# Shaping a nanobody against an inhibitor I9 domain

Our target is the inhibitor I9 domain-containing protein from Conidiobolus coronatus.

Target sequence: MESHGLYIITLKEKKDIQLLEDIKSKVLDSVKNLGGNIVENDHNITAAEAEINNVLFVNLPHDDYDKLLDNPHVETVAPLVVV

Starting nanobody, numbered sequentially rather than by an antibody scheme: QVQLQESGGGLVMTGGSLRLSCAVSGRTFSPLAMAWFRQAPGKEREFVSGMIIFPGITYSADSVKDRFTISRDKTKNTVYLQMNSLKPEDTAVYYCAALRLGSGDYSLSEDGMSYWGQGTQVTVSS

Predicted structure:
Amino acid sequence: MESHGLYIITLKEKKDIQLLEDIKSKVLDSVKNLGGNIVENDHNITAAEAEINNVLFVNLPHDDYDKLLDNPHVETVAPLVVV
Amino acid sequence: QVQLQESGGGLVMTGGSLRLSCAVSGRTFSPLAMAWFRQAPGKEREFVSGMIIFPGITYSADSVKDRFTISRDKTKNTVYLQMNSLKPEDTAVYYCAALRLGSGDYSLSEDGMSYWGQGTQVTVSS
């Protein structure tokens, strides 16, 4: 039985790339504290991909995923449902 | 403004292969996910295969997962569907669809997708 699911996290900061990297690190800590992990991304965001720069894909336990909203940098937390 | 254009459909014999392409216009557009759906005559449109673009995770319907492969050309903002071992049951109009940020709820489902192509016909004959 799957205890974790894929979630899309949007961040309040949308434009400042340096600040976004710091914010992503802090949000990752919150994700880990909830028992989740970031879905690994091993390539840089291109100019064509700038529209999604404030988005993280994470695995989170289905319980308590909404507690990520306690992080002040997080705008939304929403599941990505396949099928 | 986002536009999706499918190509590569056609007539193929049972057991054959086709490769569908979906071109996304605009280099500044970056969907969260892309997916292929299909609709056979008299049936509802159904999910075939999808990809979460940024991390590259793929999903396929059980009926096609051993025969169809979704992929992306990182240099051309283009998504492909490689269809092998085609069967008459695969005959349908195939649609490309994209999921954008800001929809609120995110689903690789017909109702969840943000943009749709016009479709390309695939016909598999005996």

Every structure and every effect on binding that we discuss is computed by a model, and none is measured.

## Round 1: Y106L

We begin in the nanobody's CDR3 with Y106L, and it ranks worse than the starting design. The tyrosine lies against target I8, A78 and L80, while its backbone hydrogen-bonds to the backbone of target V81. Leucine is also hydrophobic, but it may be too small to cover that patch. The model cannot place it reliably, so we cannot say which contacts survive. We keep the tyrosine.

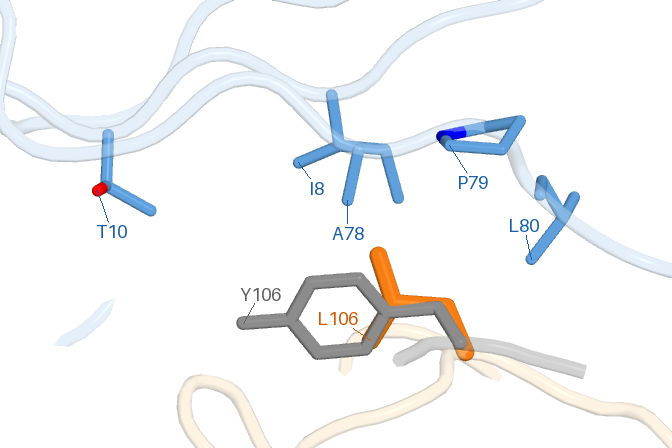
Y106L beside target I8, T10, A78, P79 and L80, with the old side chain in gray, the new one in orange and the target's residues in blue. Here and below, any dashes link polar atoms that lie close in one sampled model; a bond that most other predictions lack is treated as absent in the text.

## Round 2: F54M

In CDR2, F54M makes the design more likely to bind, by the model. Phenylalanine touches target N41, I45, I52 and F57. Methionine gives up I45, holds the others and adds a backbone-to-backbone hydrogen bond with target D42. A flexible side chain plausibly fills the same hydrophobic site while letting the main chain settle closer to the target. This design becomes the running best.

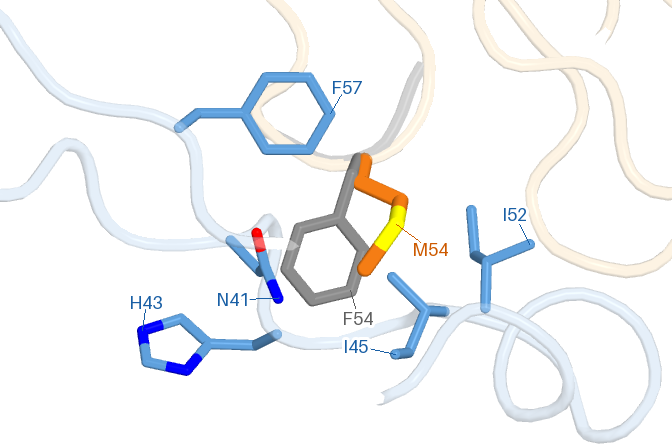
F54M among target N41, H43, I45, I52 and F57.

## Round 3: Y59D

Further along CDR2, Y59D is expected to hurt. Tyrosine rests against target V82, and so does aspartate, so the partner is the same and the chemistry is different. We have put a small, charged group beside a nonpolar side chain, where it is probably a poor replacement for a broad ring. Y59 stays.

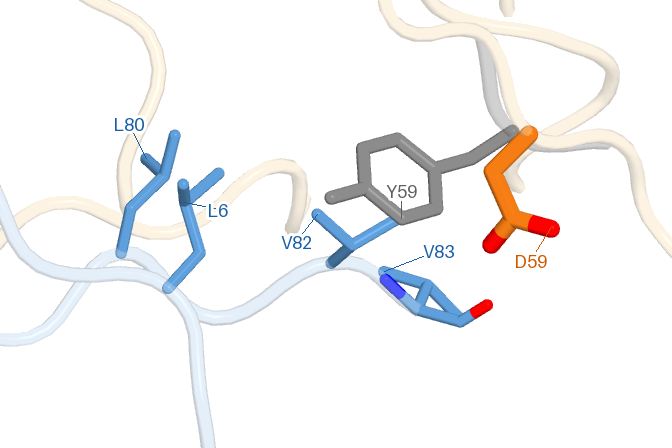
Y59D with target L6, L80, V82 and V83.

## Round 4: Y106Q

Back in CDR3, Y106Q ranks worse than the running best. Glutamine preserves the backbone bond to target V81 and still reaches I8, but it lets go of A78 and L80. Elsewhere, binder M54 meets target I45, binder K74 hydrogen-bonds to the backbone of target D42, and binder R100 forms a salt bridge with target E51. These gains apparently cannot make up for the missing ring, and we drop the substitution.

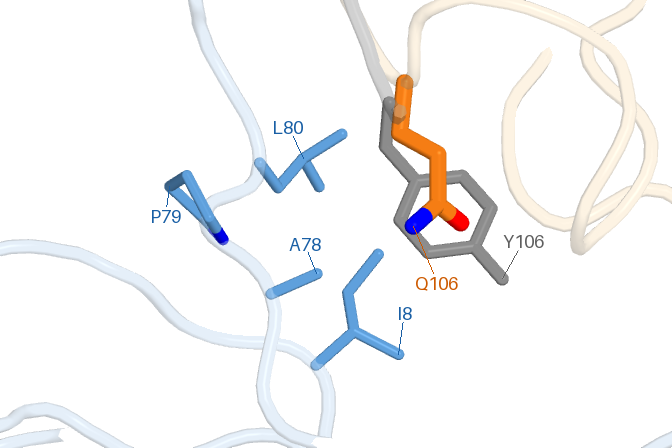
Y106Q facing target I8, A78, P79 and L80.

## Round 5: P55V

The CDR2 substitution P55V ranks better. Proline and valine both sit against target V39 and F57, so the contact changes are elsewhere. Binder Y59 gains target L80, binder M54 loses target N41, and binder K74 trades a salt bridge with target D42 for contact with I45. Perhaps removing proline's constraint lets the loop adjust while keeping this spot hydrophobic. The running best now carries F54M and P55V.

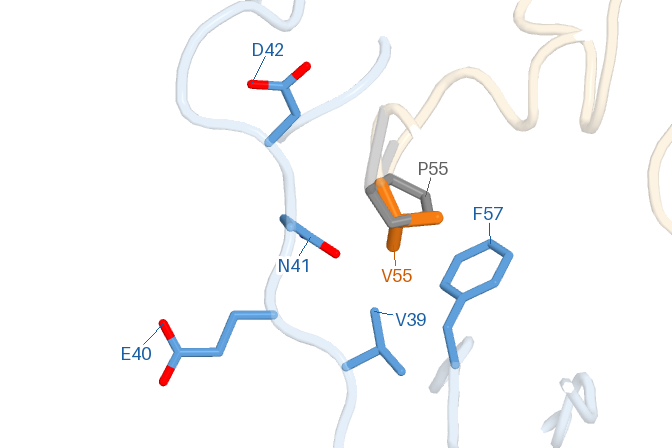
P55V next to target V39, E40, N41, D42 and F57.

## Round 6: V55H

At the same binder position, V55H ranks far worse. Histidine keeps target F57 but leaves V39, touching and hydrogen-bonding to N41 and making a backbone bond with D42. Meanwhile, binder M54 loses its own backbone bond to D42, binder Y59 leaves target L80, and binder R72 loses its salt bridge with target E49.

Binder S30, M54 and I57 do pick up other contacts. Even so, a bulkier, polar ring seems to disturb an arrangement that suits valine, and a new hydrogen bond is no guarantee of a gain. We retain valine.

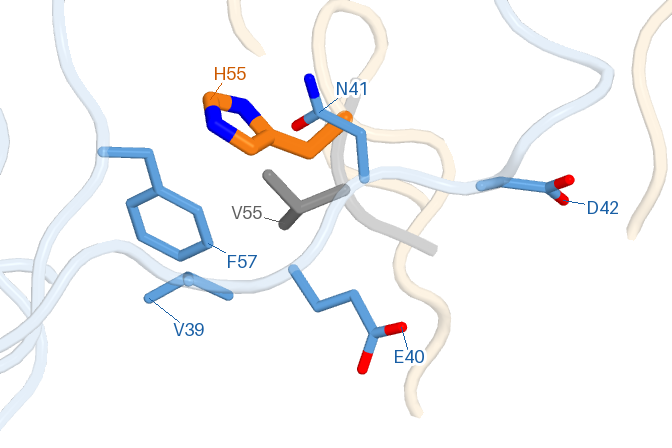
V55H alongside target V39, E40, N41, D42 and F57.

## Round 7: L108V

With L108V in CDR3, the ranking is about the same. Leucine contacts target L80 and V82 and pairs its backbone with V81. Valine no longer reaches L80, but it keeps the rest and adds a backbone bond to V83. Farther away, binder S30 and R72 gain contacts while L32 and Y59 lose some. The changes appear to cancel, and the running best keeps leucine.

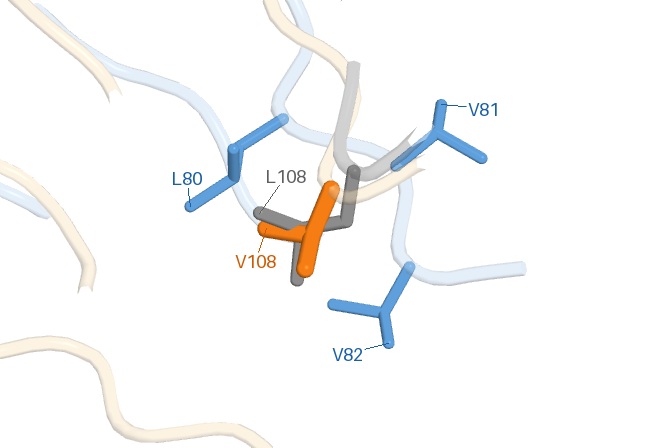
L108V against target L80, V81 and V82.

## Round 8: V55I

V55I, in the binder's CDR2, is expected to make little difference. Isoleucine holds valine's contacts with target V39 and F57 and extends to L6. The site seems to accept either branched hydrophobic side chain, with no clear reward for the extra reach. We stay with valine.

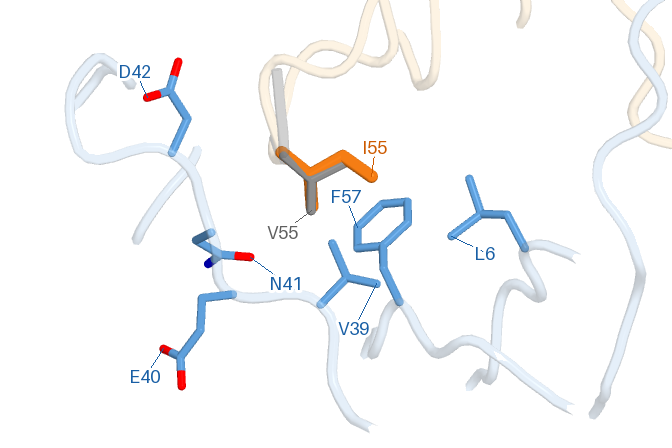
V55I with target L6, V39, E40, N41, D42 and F57.

## Round 9: Y59F

By the model, Y59F in CDR2 leaves the nanobody less likely to bind. Phenylalanine touches target L80 and V82 just as tyrosine does, and binder I57 even gains a contact with target V39. The only chemical difference is the hydroxyl, which suggests that it contributes something, but the contacts do not tell us what. Tyrosine remains.

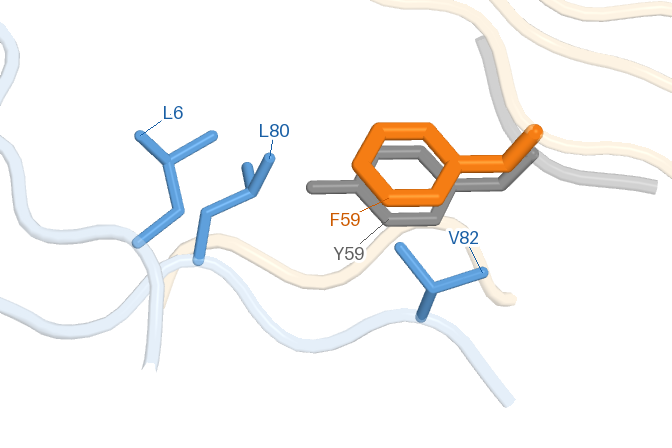
Y59F near target L6, L80 and V82.

## Round 10: Y106Q

Y106Q comes up again, now on the design carrying P55V, and it ranks worse. Glutamine retains the backbone bond to target V81 but none of the ring's contacts with I8, A78 and L80. Binder Y59 and L108 also come away from L80, while binder R72 gains a hydrogen bond with target N44. Backbone pairing alone seems insufficient at this CDR3 position, and the running best stands.

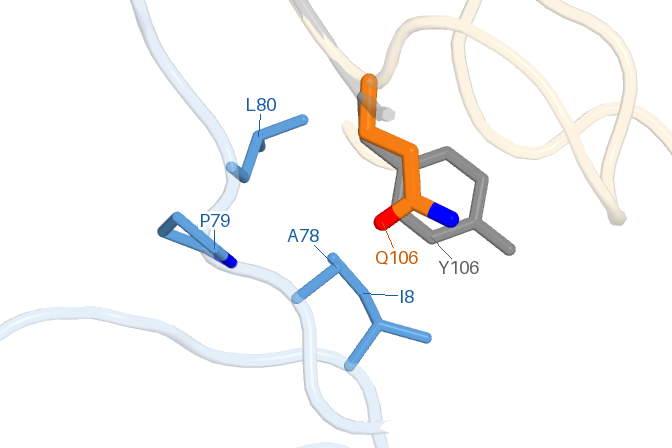
Y106Q beside target I8, A78, P79 and L80.

## Round 11: S30K

Over in CDR1, S30K leaves the ranking essentially unchanged. Serine only grazes target A48, E49 and I52, whereas the longer lysine makes fuller contact with A48 and I52. You might expect its positive charge to pair with E49, but no such salt bridge appears. Extra contact with this target loop seems to be worth little here, so we keep serine.

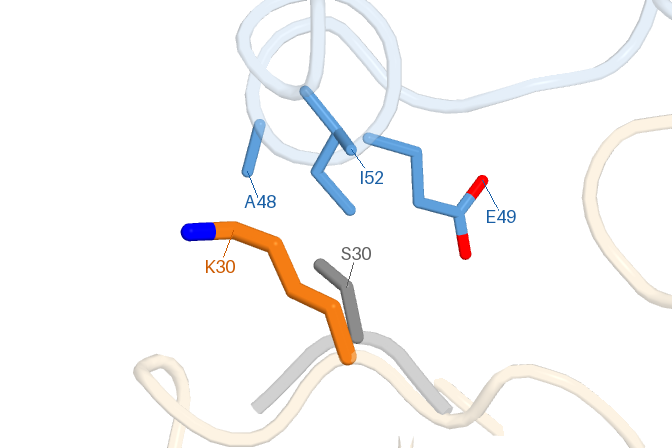
S30K by target A48, E49 and I52.

## Round 12: L99W

The model expects L99W, in CDR3, to hurt. Leucine is just within reach of target L80, and tryptophan settles against it. However, binder Y106 and L108 both lose that same residue. In CDR1, L32 loses target I8 while S30 gains target E49. The large indole probably crowds out neighbours that already cover L80 well, and we leave it behind.

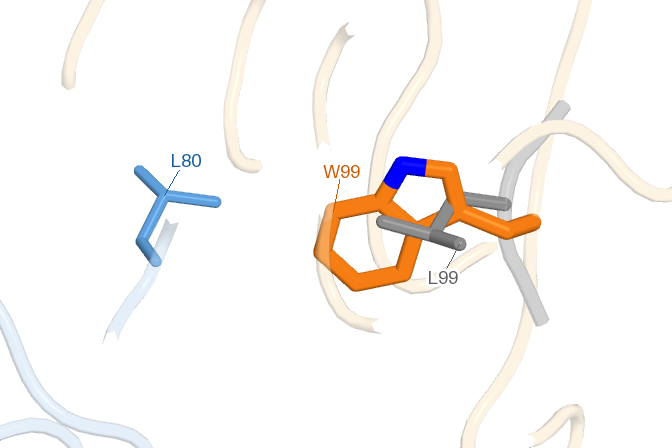
L99W and target L80.

## Round 13: S107P

S107P, also in CDR3, makes the design far less likely to bind, by the model. Serine lightly brushes target V81 and V83, while proline leans on L80. Next door, binder Y106 loses both its contact with L80 and its backbone bond to V81, and binder Y59 loses L80 too.

Proline restricts the shape of the main chain, and it probably pulls this stretch out of alignment with the target. A residue with little contact of its own can still matter through its backbone. Serine stays.

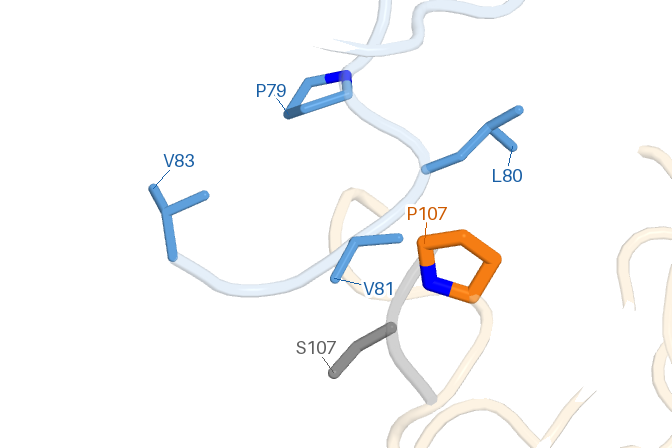
S107P with target P79, L80, V81 and V83.

## Round 14: Y59G

Removing a CDR2 side chain with Y59G gives a design that ranks worse. Tyrosine covers target L80 and V82, whereas glycine only skims V82 and V83. Binder I52 gains contact with target V82, but binder L108 loses L80. Taken with aspartate and phenylalanine, this suggests that the position benefits from the whole tyrosine, both ring and hydroxyl. We keep it.

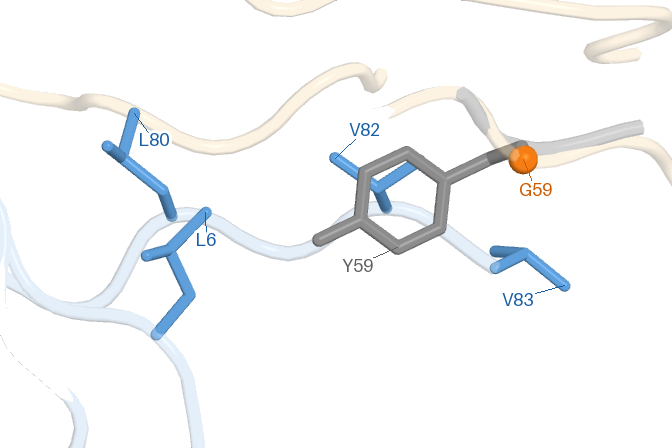
Y59G near target L6, L80, V82 and V83.

## Round 15: Y106E

Y106E in CDR3 is expected to hurt. Glutamate maintains the contact with target I8 and the backbone bond to V81, but it loses A78 and L80. Binder L108 also loses L80, although binder K74 gains a hydrogen bond to the backbone of target H43. Aliphatic, polar and charged replacements have now all fallen short, which points to a preference for a broad aromatic surface. The running best is unchanged.

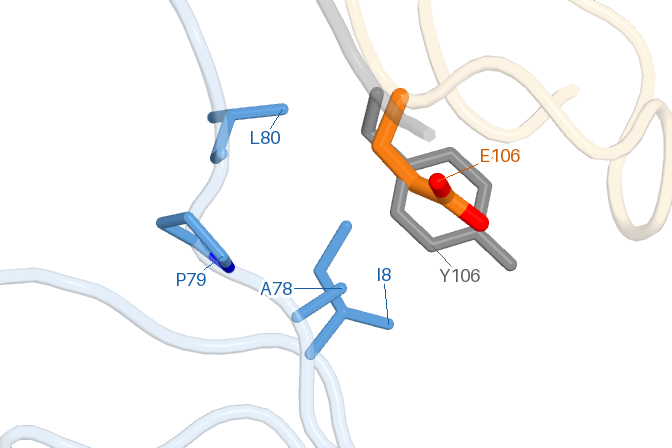
Y106E facing target I8, A78, P79 and L80.

## Round 16: M34V

In CDR1, M34V ranks about level with the running best. Neither methionine nor valine makes lasting contact with the target. Swapping one hydrophobic residue for another away from the contact surface seems to pass unnoticed, and we carry on with methionine.

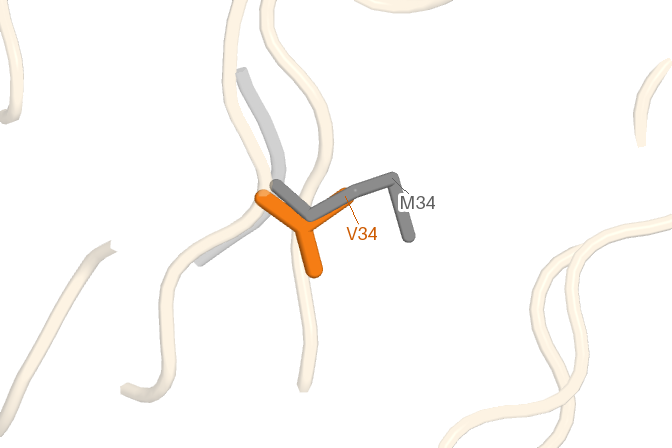
M34V, with no target residue close enough to be drawn.

## Round 17: L108N

The CDR3 substitution L108N ranks far worse. Asparagine still touches target V82 and hydrogen-bonds to its backbone, but leucine's contact with L80 and its backbone bond to V81 are gone. Binder Y106 loses its own bond to V81, and both Y106 and Y59 leave L80. New contacts from binder M54 to target V55 and from binder K74 to target T46 do not compensate.

Since the smaller valine is tolerated here, polarity is a likelier cause than size. We hold on to leucine.

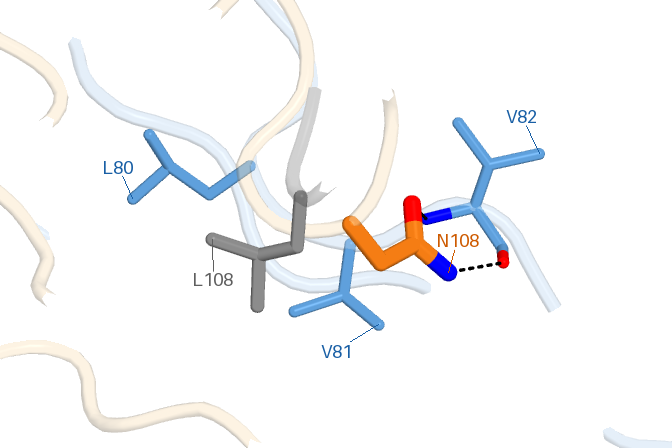
L108N against target L80, V81 and V82.

## Round 18: I53V

Trimming CDR2 with I53V has no clear effect on predicted binding. Both side chains make only glancing contact with target I45 and E49, and the loss of binder K74's contact with I45 carries no evident cost. This side chain probably contributes little to the interface. The running best keeps isoleucine.

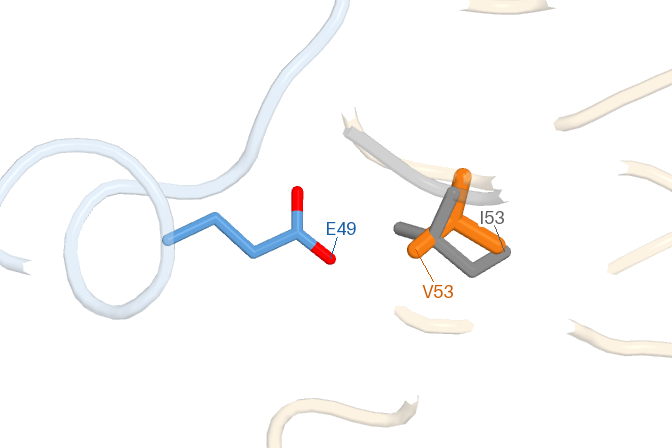
I53V and target E49.

## Round 19: I52L

I52L, in the binder's CDR2, is expected to help. Leucine lies against target F57 and L80, as isoleucine does, so the local contacts do not explain the gain. Elsewhere, binder S30 hydrogen-bonds to the backbone of target A48, and it also touches and hydrogen-bonds to target E51. Binder L32, Y59 and K74 lose target F57, L80 and N44, respectively. Moving the branch point of the side chain may let the nanobody seat itself a little differently. We carry I52L forward.

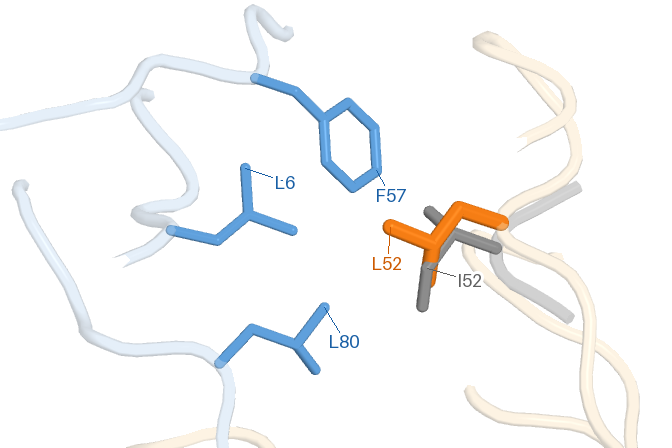
I52L among target L6, F57 and L80.

## The resulting design

The best design overall combines I52L, F54M and P55V, all in CDR2. It ranks far better than the start, and the model is confident in its predicted interface.

Final sequence: QVQLQESGGGLVMTGGSLRLSCAVSGRTFSPLAMAWFRQAPGKEREFVSGMLIMVGITYSADSVKDRFTISRDKTKNTVYLQMNSLKPEDTAVYYCAALRLGSGDYSLSEDGMSYWGQGTQVTVSS

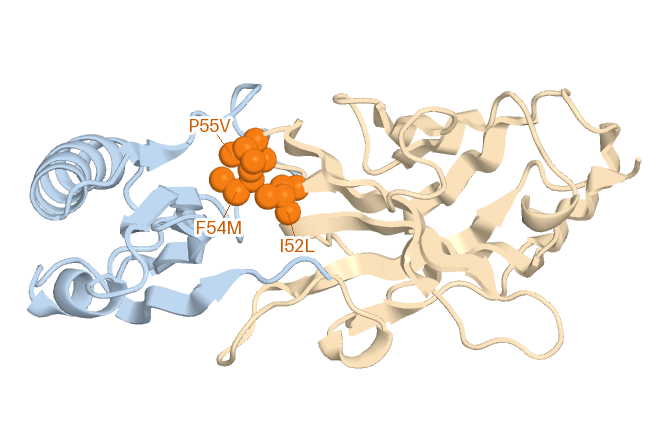
The whole final complex, with the target in pale blue, the binder in pale orange and the side chains that differ from the start as orange spheres.

So what does this target want from a binder? In CDR2, the predictions favor hydrophobic side chains of the right shape around target F57. That means leucine at binder position 52, flexible methionine at 54 with its backbone bonded to target D42, and valine or isoleucine at 55. At 59, beside target V82, they favor tyrosine over every replacement tried.

In CDR3, they favor a backbone that pairs with target V81, with tyrosine at binder position 106 covering target I8, A78 and L80, and leucine or valine at 108 against target V82. Around these hydrophobic patches, the final model has hydrogen bonds from binder S30 to target A48 and E51, and salt bridges from framework R72 and K74 to target E49 and D42, though no round isolates their value. The substitutions tried at binder positions 30, 34 and 53 make little difference.

The predictions argue against giving up either tyrosine, or crowding target L80 with tryptophan at binder position 99. Above all, they disfavor histidine at 55, proline at 107 and asparagine at 108, each of which comes with the loss of existing backbone pairing between binder and target.